# Shaping a minibinder against a phage associated protein

The target is a phage associated protein, or possibly one domain of it. Its binding site spans strands and loops rich in acidic side chains, and the binder, a 65-residue miniprotein, meets it with two helices.

Target sequence: MKPFIEYFKEQAQQPQTHGGIQGKRVTITKQADGTQWCSGATVTQITPDNQADVYNLELTNGNTTKVKLTPDQVHAVSVGKDVVAVHDGYEFFFGKDASKGQVTESYAQELANMDKMIGKALGVGKSRKSGRTEFEYSGIPGIGKPVAIDFGGEDDPYVIVTVAGKQHDISKGKTLAADIAKYIGVKPV

Starting binder: MSEAERKYRAKLMSKYEFKRRRLVKHVREGASAAEKAITMKLIRRLARELGIPEEELGFPEILAQ

This is the structural model for those sequences.
Amino acid sequence: MKPFIEYFKEQAQQPQTHGGIQGKRVTITKQADGTQWCSGATVTQITPDNQADVYNLELTNGNTTKVKLTPDQVHAVSVGKDVVAVHDGYEFFFGKDASKGQVTESYAQELANMDKMIGKALGVGKSRKSGRTEFEYSGIPGIGKPVAIDFGGEDDPYVIVTVAGKQHDISKGKTLAADIAKYIGVKPV
Amino acid sequence: MSEAERKYRAKLMSKYEFKRRRLVKHVREGASAAEKAITMKLIRRLARELGIPEEELGFPEILAQ
């Protein structure tokens, strides 16, 4: 009987057609600040690059980018598994959750709405997106430190508030803005 | 491993560890089974991305507190 690692290597050594990635959806996020370069875009074409394990992706609208995917990752994406790859400062999210990115686009709008609500309540004119679901609020009146709020996935019942490296859960709900303001010690506007 | 990949994985690990601490707090404070199940689901999702197998999550130990 073959050991699991050897069996896994045999699957990875089979001819892997990156063509199975064509038609898959991908969400691409800039790691430095969490801004989305695209959300749930369809890979319309994929071709190998000169660098090993690097592929050129063409997306809906004709936009192009590059991603490094190991043979295991190519296989996983091709069979519809969730894959997170990082290349050149961007996070690439493929898989069933990425194809549900159209539902995630609805959540992206909810995130934008929550961000505006929280910024208004904290007296901040503009936040900085610092992650896929995370925003950083600077210049809050009475607070000399930035506050990061990670709203999390749609199925997470909490936001995580981070101030000076300390993390705290606050339940999502209709009083979320007031609860955040109380925790950080400001009166909501 | 690039610096960007290292930072991303460190951020994932931090989120994973925070959610494990959330589950410990749930058990300590007598949270509902539904609340614990949701937190466990979120932990499993992060573990999958991090390559941490189910047996290393320590759920029996946490739930038994």

Nothing here is measured in a lab: the structures are predicted, and each effect is called from how a model rates the interface. Every step alters the working design, meaning the best one so far.

## The first helix and its neighbours on the second

What happens with Y8->R and L42->Y in the binder? Computed binding falls steeply, and the model cannot place the binder reliably. Y8 in the first helix had rested on target V84 and V86 and hydrogen-bonded to E91, while L42 in the second lay against target D156. Arginine may suit the valines poorly, or tyrosine may crowd D156.

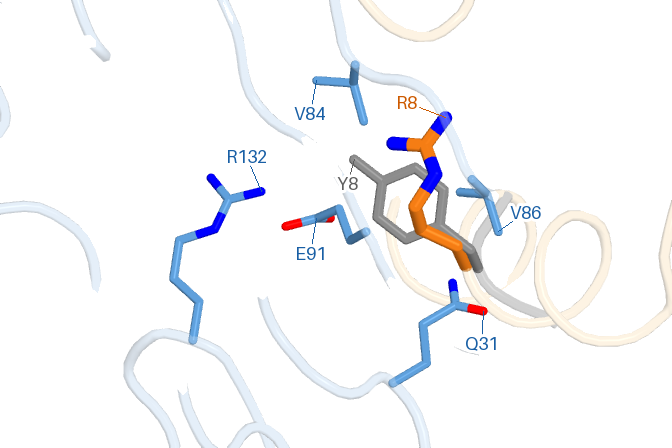
Y8->R overlaid on the earlier pose near target V84, V86 and E91, with the old side chain gray, the new one orange and target residues blue. Only one of the repeated predictions is pictured each time, with dashes for its possible hydrogen bonds; the description keeps to bonds found in a majority of the models.

How does the binder fare with K15->Y and L42->M? The modelled interaction gets much weaker, with no dependable pose. Tyrosine cannot reproduce the salt bridge from K15 to target D150, a plausible cost, though the methionine facing D156 may contribute.

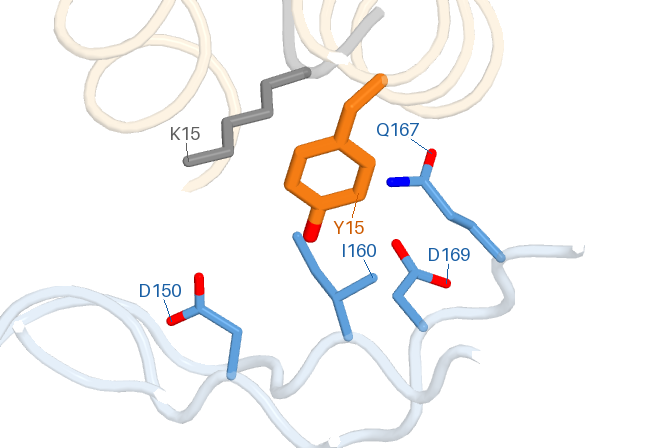
K15->Y with target D150, I160, Q167 and D169.

What about K15->H and K19->H? Computed binding drops sharply, and the pose becomes uncertain. These lysines had paired with target D150 and D156, respectively. Histidine is shorter and mostly uncharged at neutral pH, so it probably sustains neither bridge.

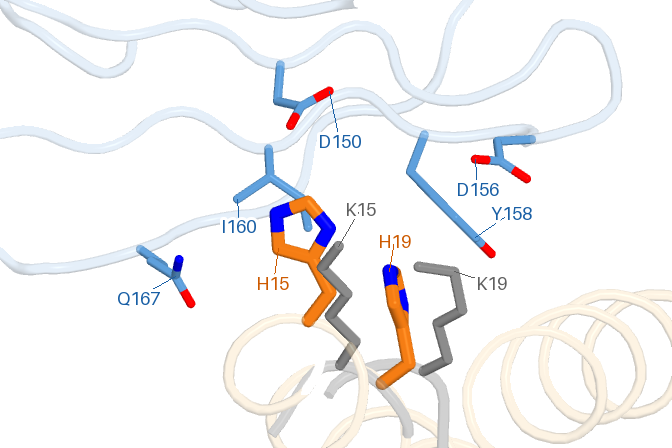
K15->H and K19->H with target D150, D156, Y158, I160 and Q167.

Where do F18->E and L42->F lead? To a far weaker modelled interaction and no trustworthy placement. Binder F18 had covered target I160, Q167, H168 and D169. Glutamate would bring negative charge beside D169, while phenylalanine adds bulk by D156, and either could be responsible.

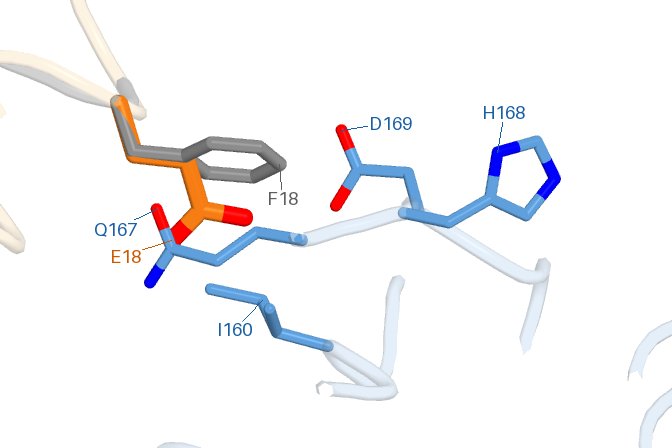
F18->E overlaid on the earlier pose, with target I160, Q167, H168 and D169.

And F18->L with I38->Q? Computed binding goes up greatly, and this becomes the working design. L18 touches the same target residues as the phenylalanine did, perhaps fitting them more easily. In the second helix, I38 had leaned on target P157, whereas Q38 hydrogen-bonds to the backbone of D155. The pose shifts, costing binder K11 its hydrogen bond to the target S130 backbone and binder R22 its bridge to D156. This step alone cannot divide the credit.

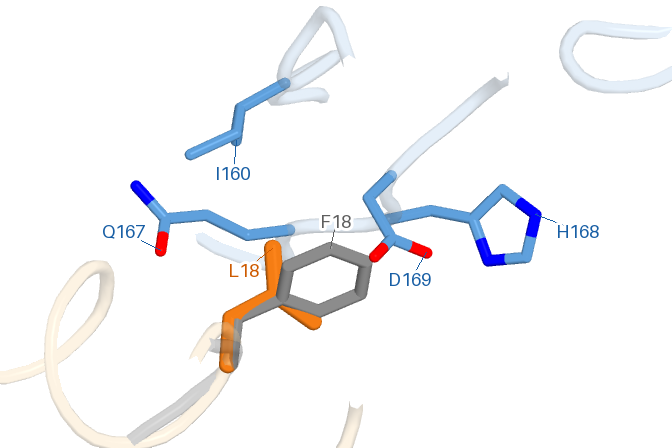
F18->L with target I160, Q167, H168 and D169, the old binder overlaid on the new pose.

What do K7->A and S14->P do in the first helix? The modelled interaction gets stronger, and both are carried forward. Position 7 has no lasting target contact either way. S14 only grazed target Q167, but the proline ring settles against it. As the binder moves, K11 regains its bond to S130, K15 adds a bridge to target E134, and H26 leaves target Y158. Proline usually strains a helix, but here the new contacts may outweigh that.

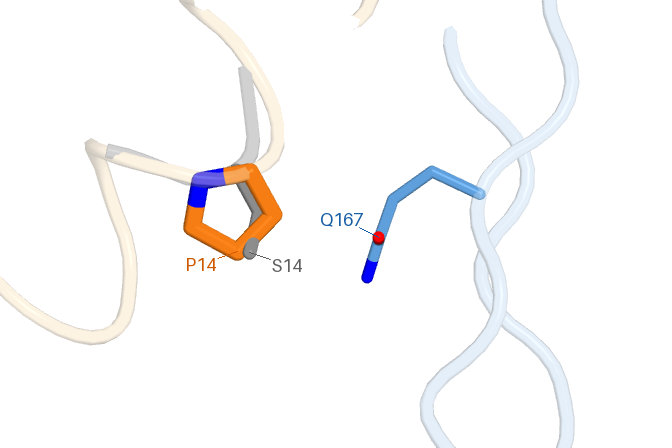
S14->P with target Q167, the old binder overlaid on the new pose.

## Around target Y158, D169 and D155

How do L18->P and R45->W turn out? Computed binding plunges, leaving no credible pose. A second proline could distort the first helix where L18 lay on target I160 and Q167 through D169. Tryptophan also removes the charge that paired binder R45 with target D155.

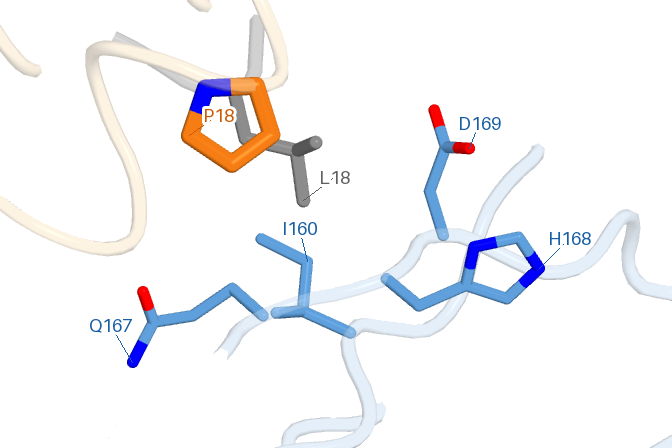
L18->P overlaid on the earlier pose, with target I160, Q167, H168 and D169.

What follows from A4->V and R22->K? The modelled interaction gets weaker. Binder position 4 stays clear of the target, and K22, like the arginine, lies against target Y158 and bridges to D169. The pose shifts, but the contacts do not explain the decline.

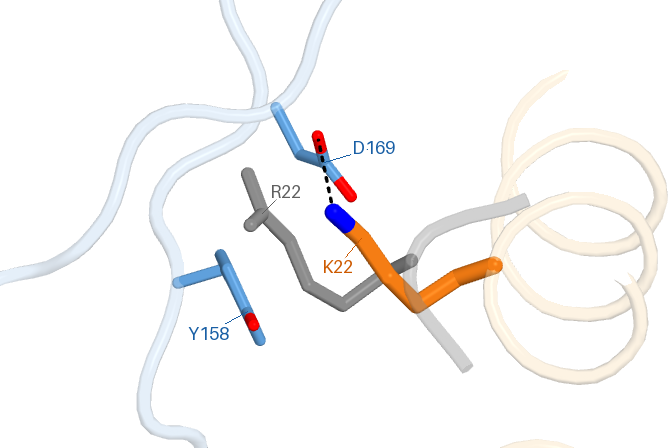
R22->K with target Y158 and D169.

Do A4->S and E56->L make a difference? Computed binding stays about level, and the working design is unchanged. The pose moves, but neither position 4 in the first helix nor position 56 in a binder loop holds onto the target before or after.

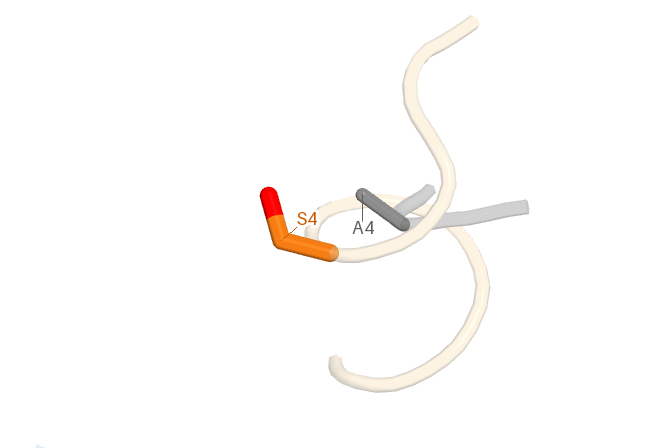
A4->S, the old binder overlaid on the new pose, with no target residue near enough to draw.

What comes of L18->Y and R48->L? Computed binding goes down a long way. Y18 keeps touching target Q167, H168 and D169 and hydrogen-bonds to the D169 backbone, but it loses I160, and binder P14 slips off Q167 in the shifted pose. Position 48 in the second helix, previously without a stable contact, now brushes target D82 and K100. The new hydrogen bond may be poor compensation for the lost packing.

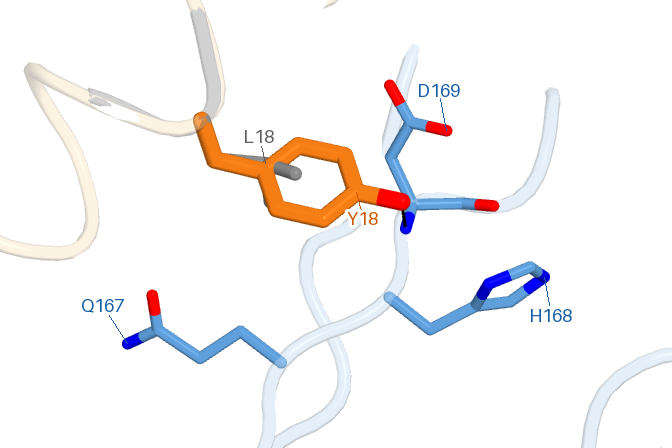
L18->Y with target Q167, H168 and D169, the old binder overlaid on the new pose.

How does the design respond to V27->I and Q38->A? The modelled interaction is roughly unchanged, so neither replacement is kept. Position 27 in the first helix has no regular partner either way. The pose shifts, and alanine gives up the bond from Q38 to the target D155 backbone, which therefore seems dispensable. That hints, without proving it, that L18 mattered more in the earlier gain.

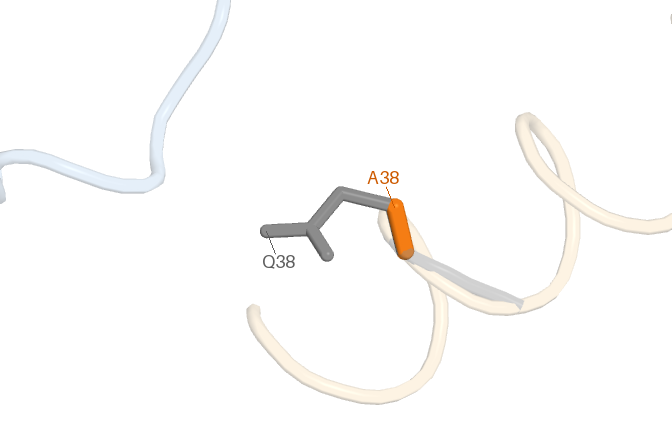
Q38->A, the old binder overlaid on the new pose, with no target residue close enough to show.

## The middle of the first helix

What is the effect of P14->S and L18->R? The modelled interaction weakens greatly. Serine lets go of target Q167. R18 still touches I160 and Q167 and bridges to D169, but no longer rests on H168. The binder shifts, restoring the R22 bridge to target D156 and the H26 contact with Y158, while K15 loses its bridge to E134 and its packing against D150 and I160. New charge pairs apparently do not offset those losses.

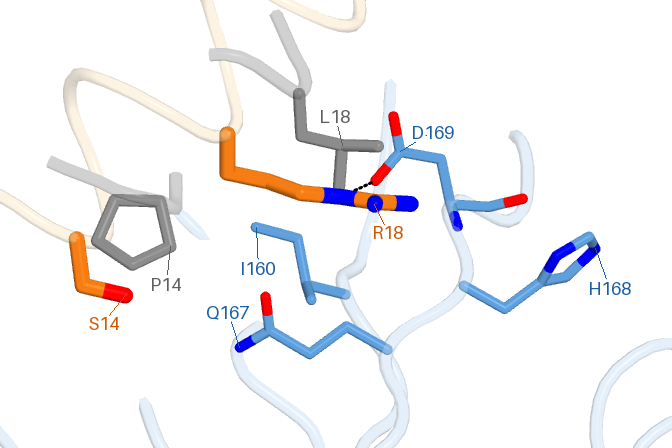
L18->R and P14->S with target I160, Q167, H168 and D169.

What if the binder takes K19->M and R45->K? Computed binding sinks far below that of the working design, with no reliable pose. Methionine has about the reach of lysine but no charge to pair with target D156. Lysine at 45 keeps the charge, though it may engage D155 less well than arginine's broad tip.

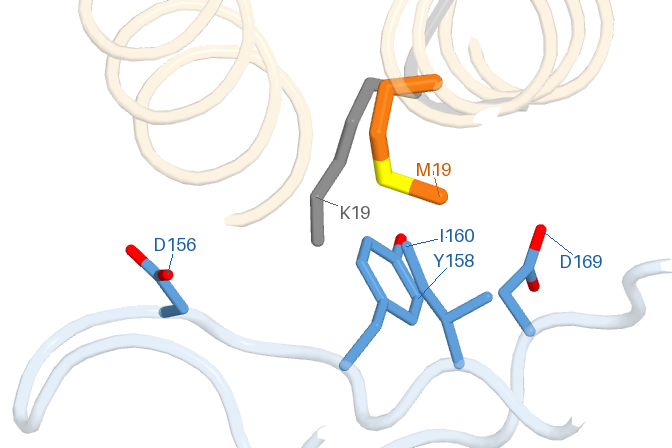
K19->M with target D156, Y158, I160 and D169.

How about K15->N and L42->H? The modelled interaction becomes much weaker, and the binder's placement is in doubt. K15 had bridged target E134 and D150 while lying along D150 and I160, roles that short, neutral asparagine is unlikely to fill. Histidine also displaces the leucine against D156, so the cause remains open.

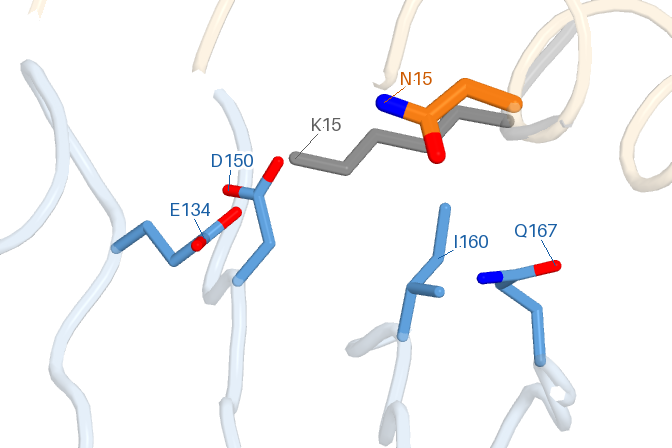
K15->N overlaid on the earlier pose, with target E134, D150, I160 and Q167.

Where do R22->L and P53->V leave the design? Computed binding goes down steeply. L22 still rests on target Y158 in a shifted pose, but the bridge to D169 is gone. Position 53, in a binder loop, stays off the target. The missing bridge is the likelier cause, although losing proline could alter the loop.

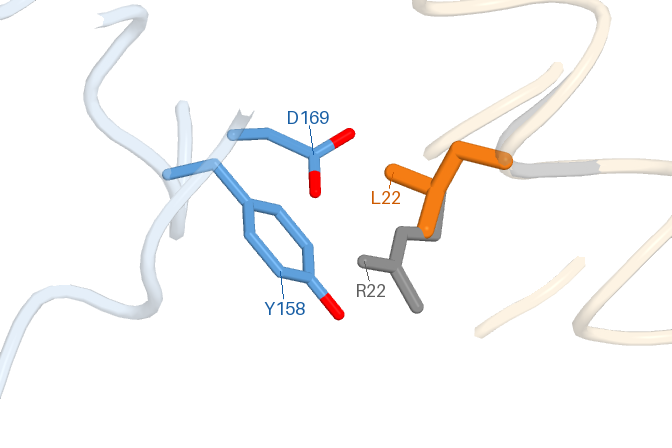
R22->L with target Y158 and D169, the old binder overlaid on the new pose.

## What the target wants

The best design carries K7->A, S14->P, F18->L and I38->Q. Its predicted binding is far stronger than at the start, and the model is confident of its interface.

Final binder: MSEAERAYRAKLMPKYELKRRRLVKHVREGASAAEKAQTMKLIRRLARELGIPEEELGFPEILAQ

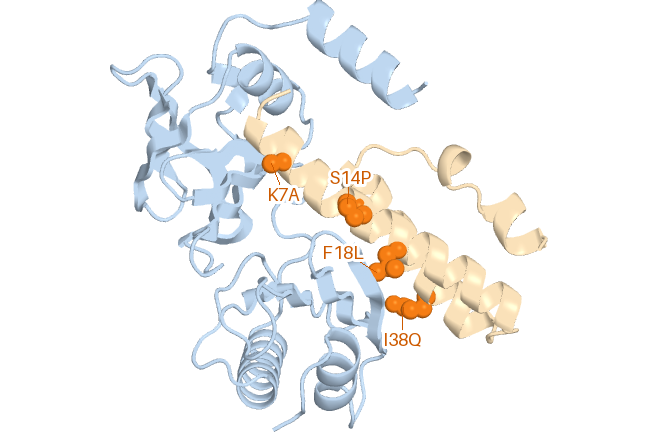
The whole final complex, with the target pale blue, the binder pale orange and side chains that differ from the start as orange spheres.

The predictions favor a compact nonpolar patch amid long, positively charged side chains. Binder L18 covers target I160, Q167, H168 and D169, with P14 beside it on Q167. Along the first helix, K11 reaches target S130 and E134, K15 pairs with E134 and D150, K19 pairs with D156, and R22 joins D169 while resting on Y158. From the second helix, K41 and R45 meet target D155, and L42 lies against D156. Position 38 appears more forgiving.

The predictions argue against removing the charge at binder positions 15, 19, 22 or 45, placing an aromatic, charged or proline residue at 18, or exchanging the leucine at 42. Even designs with lysine for arginine at 22 or 45 fare worse. Because replacements always come in pairs, each of these single-position preferences is an inference.